Biochemist: The target is bacterial imidazole glycerol phosphate synthase subunit HisH: MMIAIIDYNSGNVGSVKNAVERLGFECIVTANAKMILEAEKVIFPGQGRAGSSMEQMKATGLDKVIKSIKNPFLGICLGMQLLSDFSEEDSTKGLSVIEGSVERLDVDLKVPHIGWNKVSLRKIDPLMKGVQDGSFFYFAHSYYFKAKLQNEVAVTNYGRCFASVVHKDNFYGVQFHPEKSGSSGEQLLNNFLNL

The starting nanobody, numbered sequentially, is: QVQLQESGGGLVQAGGSLRLSCAASGQTSRILLVGWFRQAPGKEREFVALIIWKTGNTYYADSVQGRFTISRDNAETTVYLQMNSLKPEDTAVYYCAATLTNDTNTKVIYAYWGQGTQVTVSS

Structure prediction before any mutation:
Amino acid sequence: MMIAIIDYNSGNVGSVKNAVERLGFECIVTANAKMILEAEKVIFPGQGRAGSSMEQMKATGLDKVIKSIKNPFLGICLGMQLLSDFSEEDSTKGLSVIEGSVERLDVDLKVPHIGWNKVSLRKIDPLMKGVQDGSFFYFAHSYYFKAKLQNEVAVTNYGRCFASVVHKDNFYGVQFHPEKSGSSGEQLLNNFLNL
Amino acid sequence: QVQLQESGGGLVQAGGSLRLSCAASGQTSRILLVGWFRQAPGKEREFVALIIWKTGNTYYADSVQGRFTISRDNAETTVYLQMNSLKPEDTAVYYCAATLTNDTNTKVIYAYWGQGTQVTVSS
Repeated sequence: MMIAIIDYNSGNVGSVKNAVERLGFECIVTANAKMILEAEKVIFPGQGRAGSSMEQMKATGLDKVIKSIKNPFLGICLGMQLLSDFSEEDSTKGLSVIEGSVERLDVDLKVPHIGWNKVSLRKIDPLMKGVQDGSFFYFAHSYYFKAKLQNEVAVTNYGRCFASVVHKDNFYGVQFHPEKSGSSGEQLLNNFLNL
Repeated sequence: QVQLQESGGGLVQAGGSLRLSCAASGQTSRILLVGWFRQAPGKEREFVALIIWKTGNTYYADSVQGRFTISRDNAETTVYLQMNSLKPEDTAVYYCAATLTNDTNTKVIYAYWGQGTQVTVSS
């Protein structure tokens, strides 16, 4: 089984790679179009800001390569947000593979939202198998995905309710960092890797 | 290994058309995808169009959508870029690039590049 972790900006994806390997899976960190297209599973951790990330992908056509993937794809944090139509971060047009927009957390609480918070299940989804409703995951973000209800698998409350897990077709997204979320994060990653 | 050679560039009036060719030689049976890129003076190289070999699916940069068409011949050794309704801002050196089913370099998005062909669109 070939697992590709996308890294086109010399970013730090070590935590995600280590989490995948601890679960007994081999993976490759790559920006190569062939390896991404042929992988049985693809993980996109995202890095940096929405604007610069999308500019780099568009400049190389990697955004089109990603949109063409038919195998399971998991976006983490920024990687989830880039699946949207539009992000307020840098006024960025996203990949438009999951309907919705990304908006800045405009709440009467500390921003960025950093720390452990509950994830409340809204529907049955293979990604969340064996994850208990109300389980805690680690968050670190200033923007949130305002998703359509049909694509909302789970939600989190931090001054407002937002999609913390989304799924449409072969594309999955999580706002939290499963690689930093203990046993619940490991369960989620294991579910994804076994799809 | 594959070698790519672009041709068909030239000078054209705004509103006109050109067809670029990317001739592939070598391990052409291993081509997984081919893309067209362009670089205007003083700017970074940018994506134009992409064709995925196995599916035949095509994709385009927003700036050329509806005006440019990428295609391939039946022998699958030449890829074309049909450029219609050309604008002065389309002026650039155009490159084709490819990745093969046996590429091993994890860091390079496209392993093989042509030398480029100049397209100049006058107003």

Structural biologist: Every structure and binding outcome here is a computed prediction, not an assay result.

Biochemist: Should I worry that V108T might wreck binding?

Structural biologist: Yes, predicted binding is far worse. Val108, in the binder's CDR3, has a backbone hydrogen bond with target Asn32. Threonine is similarly shaped but more polar, and the contacts don't explain why the mutant has no reliable pose.

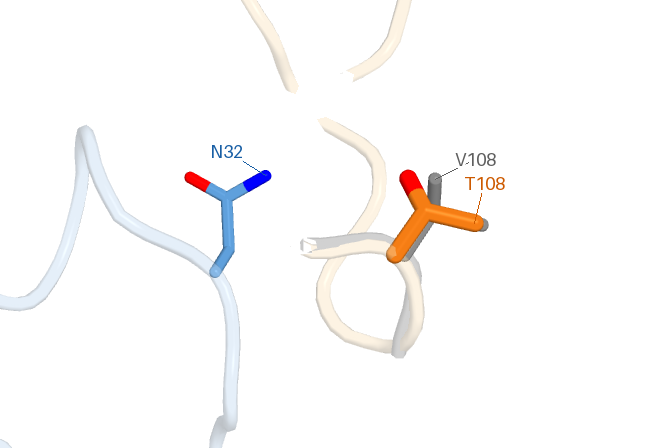
V108T beside target Asn32, with the old side chain gray, the new one orange and target residues blue. The close-ups each come from a single predicted structure, whose polar contacts are dashed; a bond that most other predictions lack is treated as absent in the text.

Biochemist: How does Y59W change binding?

Structural biologist: Predicted binding stays about level, so the incumbent remains. In CDR2, tyrosine rests against target Lys64 and Ser68. Tryptophan keeps Lys64, reaches Lys67 and hydrogen-bonds to Ser68, so either aromatic seems to fit.

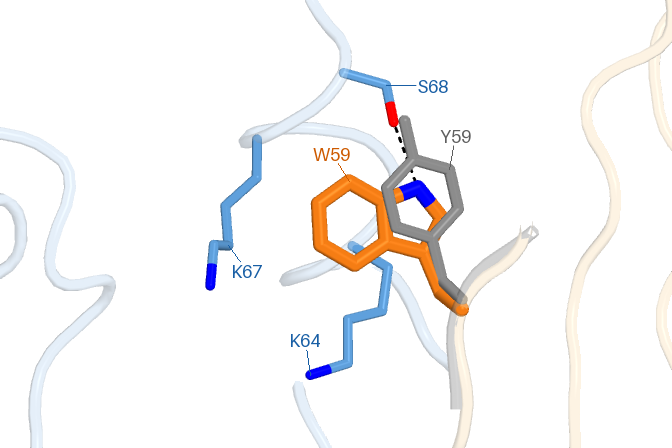
Y59W with target Lys64, Lys67 and Ser68.

Biochemist: Is I109K predicted to be the better binder?

Structural biologist: No, far worse. Ile109 in CDR3 nestles against target Ala31 and Thr60 and pairs backbones with Ala33. Lysine probably forces a charge into a snug spot, and no convincing complex emerges.

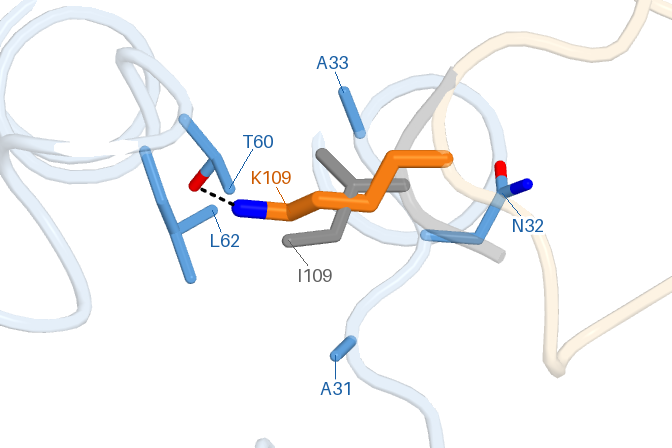
I109K near target Ala31, Ala33 and Thr60.

Biochemist: Where does Y59H/T101M/I109V/Y110W land relative to the incumbent?

Structural biologist: Far below it, with no trustworthy pose predicted. Besides altering binder positions 59 and 109, it replaces CDR3's Thr101 and Tyr110, which have backbone hydrogen bonds with target Lys34 and Thr60, respectively. No single replacement can be blamed.

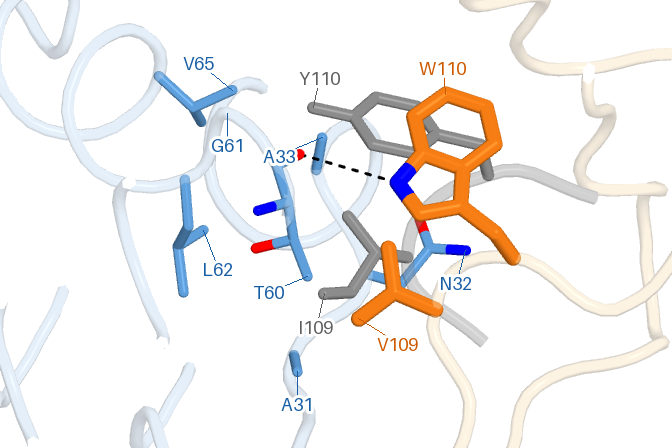
I109V and Y110W near target Ala31, Ala33 and Thr60.

Biochemist: Could L50I/I52L/T101V/V108D damage binding?

Structural biologist: Yes, severely, in a prediction that finds no settled pose. In CDR2, Leu50 grazes target Gly61, Lys64 and Val65, while Ile52 brushes Leu37 and Ser68. Both change shape, as binder position 101 loses a hydroxyl and 108 gains a charge. Any could contribute.

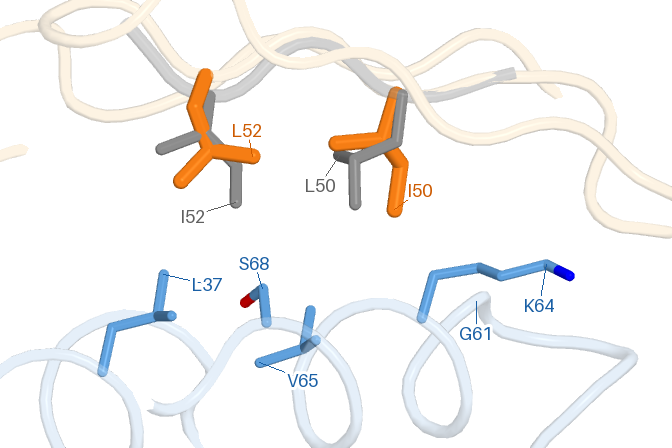
L50I and I52L overlaid on the incumbent's pose, near target Leu37, Lys64 and Val65.

Biochemist: What does L33I/L100M/I109V do to binding?

Structural biologist: It boosts predicted binding and becomes the incumbent. In CDR1, Leu33 only skims the target, whereas isoleucine sits against its Ala33 and Leu37. Binder Ile52 now engages Leu37 too. Val109 keeps isoleucine's contacts, and CDR3 position 100 still just grazes target Lys34. Closer hydrophobic packing may explain the gain, though no replacement is isolated.

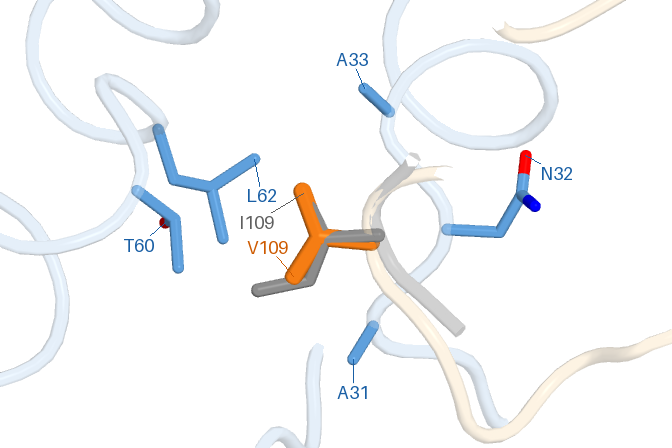
I109V with target Ala31, Ala33 and Thr60.

Biochemist: Is D103L/T104H/V109A expected to bind better?

Structural biologist: No, much worse, and its placement is uncertain. CDR3's Asp103 and Thr104 lie lightly against target Met35, with Asp103 also near Asn32 and Lys34. Removing that charge could matter, as could shrinking Val109 away from target Ala31 and Thr60.

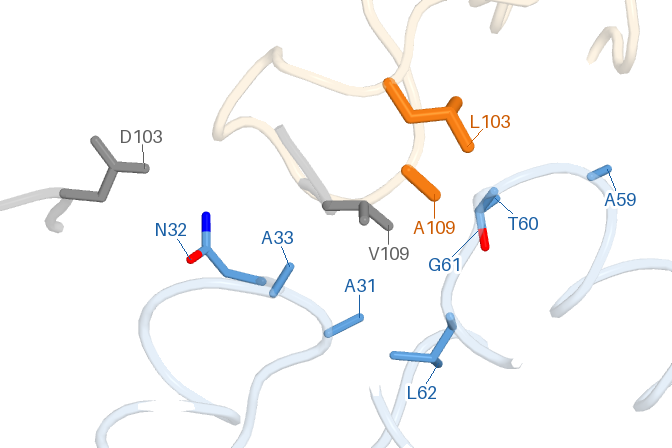
V109A and D103L with target Ala31, Asn32, Ala33 and Thr60.

Biochemist: Where does M100L/V108T/Y110W/A111S stand?

Structural biologist: Above the incumbent in the predictions, so it takes over. In CDR3, Ser111 hydrogen-bonds to target Asn32, where alanine has no steady contact. Trp110 keeps the bond to target Thr60's backbone but loses tyrosine's packing against Ala33 and Thr60. The restored Leu100 stays marginal, and binder Tyr60 regains a backbone hydrogen bond with target Lys64.

Thr108 keeps its backbone bond with target Asn32, although V108T alone does badly in the starting design, so context evidently matters. Serine's hydroxyl may help, but the credit stays with the set.

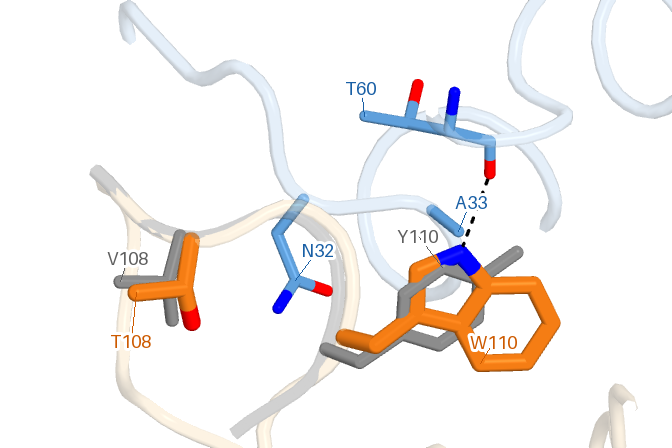
Y110W and V108T with target Asn32, Ala33 and Thr60.

Biochemist: Is L100Q/T106Y/K107Y a risk to binding?

Structural biologist: Yes, predicted binding drops sharply, leaving no dependable pose. CDR3's Thr106 fits against target Ile28, Thr30 and Met35, with backbone hydrogen bonds to Thr30 and Ala31. Tyrosine may be too bulky there, though the replacements at the lightly engaged Leu100 and Lys107 could also hurt.

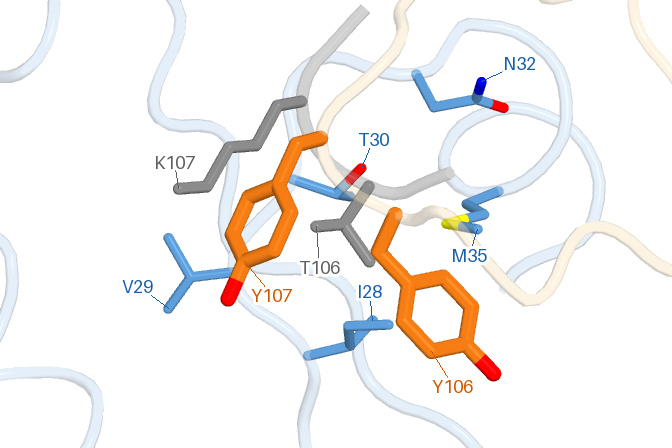
T106Y and K107Y overlaid on the incumbent's pose, near target Ile28, Thr30 and Met35.

Biochemist: How does L50F/Y59L/S111R affect binding?

Structural biologist: It badly erodes predicted binding, and the docking becomes unreliable. The binder gains bulk at 50, loses the ring lying against target Lys64 and Ser68, and swaps Asn32's small serine partner for a long, charged arginine. Their effects can't be separated.

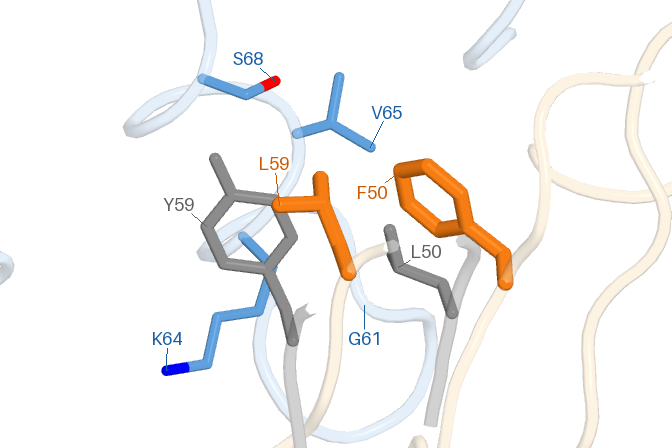
Y59L and L50F near target Gly61, Lys64, Val65 and Ser68.

Biochemist: Does W53F make a better predicted binder?

Structural biologist: Yes, and it is the new incumbent. Neither ring at this CDR2 position steadily touches the target, and binder Asp103 even loses a hydrogen bond to target Asn32. The contacts don't explain the gain.

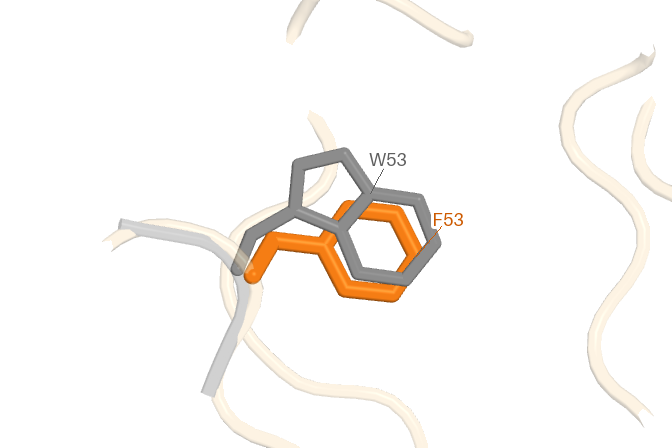
W53F, with no target residue close enough to draw.

Biochemist: Where does L50Q fall against the incumbent?

Structural biologist: Far below, with no credible complex predicted. Leu50 only lightly meets target Gly61, Lys64 and Val65, yet replacing it alone is enough. A polar amide may disrupt hydrophobic packing there or within the nanobody.

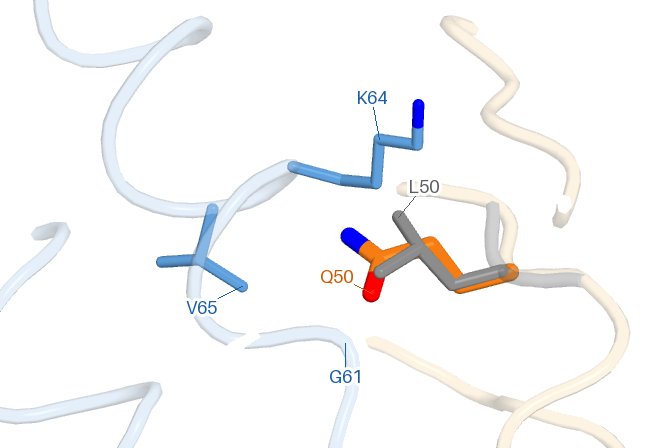
L50Q overlaid on the incumbent's pose, near target Gly61, Lys64 and Val65.

Biochemist: Should T99V worry me?

Structural biologist: No, it is predicted to enhance binding and is carried forward. Thr99 in CDR3 leans on target Lys34, and valine contacts Ala33 as well. Trading hydroxyl for methyl plausibly suits that alanine and the lysine's hydrocarbon stem. Elsewhere, binder Asp103 gains a backbone hydrogen bond with Lys34, while Thr106 loses its packing against target Thr30.

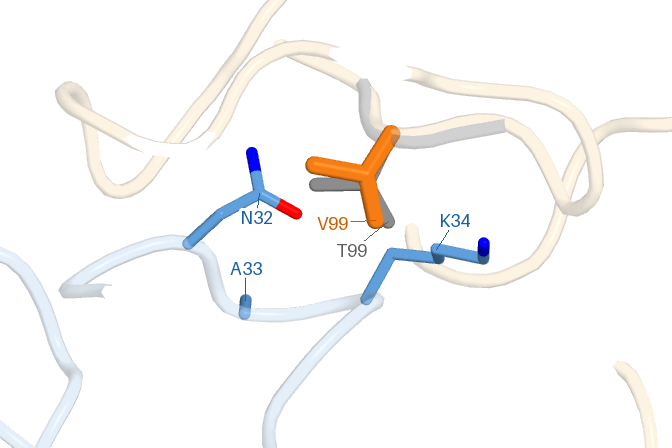
T99V with target Asn32, Ala33 and Lys34.

Biochemist: What happens to binding with I33A/K107R/T108P/V109L?

Structural biologist: It is predicted to weaken greatly, without a well-defined pose. Alanine shortens the side chain that meets target Ala33 and Leu37. Proline removes a backbone NH beside target Asn32, leucine reshapes the fit against Ala31 and Thr60, and arginine keeps the charge near Ala31. The cause remains unresolved.

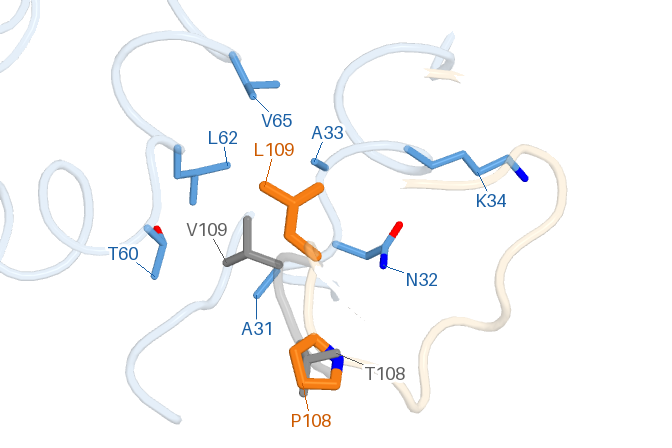
V109L and T108P overlaid on the incumbent's pose, near target Ala31, Asn32, Ala33 and Thr60.

Biochemist: Is L50R predicted to bind better?

Structural biologist: No, far worse, with no convincing placement. Arginine brings length and positive charge to leucine's spot near target Lys64 and Val65. Together with glutamine's result, that suggests this position needs a nonpolar side chain.

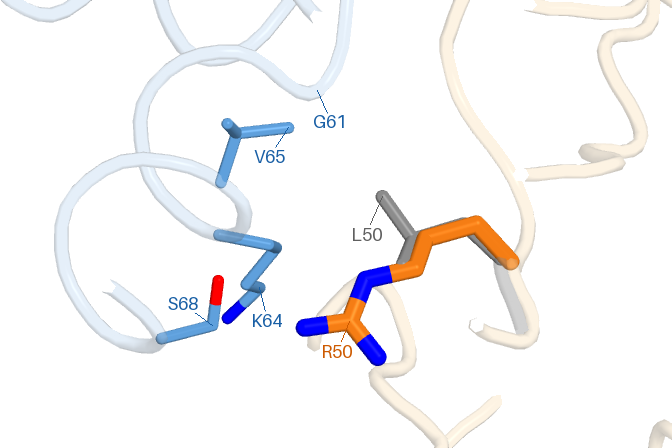
L50R overlaid on the incumbent's pose, near target Gly61, Lys64, Val65 and Ser68.

Biochemist: Which design is best overall?

Structural biologist: The one carrying L33I/W53F/T99V/V108T/I109V/Y110W/A111S, which has a confidently modelled interface and far better predicted binding than the start: QVQLQESGGGLVQAGGSLRLSCAASGQTSRILIVGWFRQAPGKEREFVALIIFKTGNTYYADSVQGRFTISRDNAETTVYLQMNSLKPEDTAVYYCAAVLTNDTNTKTVWSYWGQGTQVTVSS

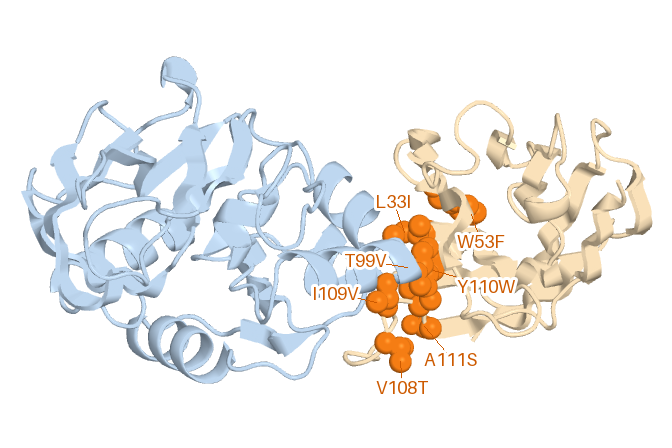
The final complex, target pale blue and binder pale orange, with side chains changed from the start as orange spheres.

Biochemist: What does this target want from a binder?

Structural biologist: The predictions favor a CDR3 that follows target Thr30 through Lys34, making backbone hydrogen bonds through binder positions 101, 103, 105, 106, 108 and 109. The favored side chains include threonine at 106, valine or isoleucine at 109, and a serine at 111 that bonds to target Asn32. Aliphatic residues at binder positions 32, 33, 52 and 99 cover target Ala33, Lys34 and Leu37.

Around target Thr60 through Ser68, they favor aromatics at binder positions 37, 47, 59 and 110, with leucine kept at 50. Binder Tyr60 has a backbone bond with target Lys64, and Asp62 forms a salt bridge with target Lys93. Away from the interface, phenylalanine is preferred to tryptophan at 53.

The clearest things to avoid are lysine at 109, glutamine or arginine at 50, and threonine at 108 without its accompanying replacements. Bulk at 106 or 111 and alanine at 33 or 109 are also suspect, though they appear only in combinations.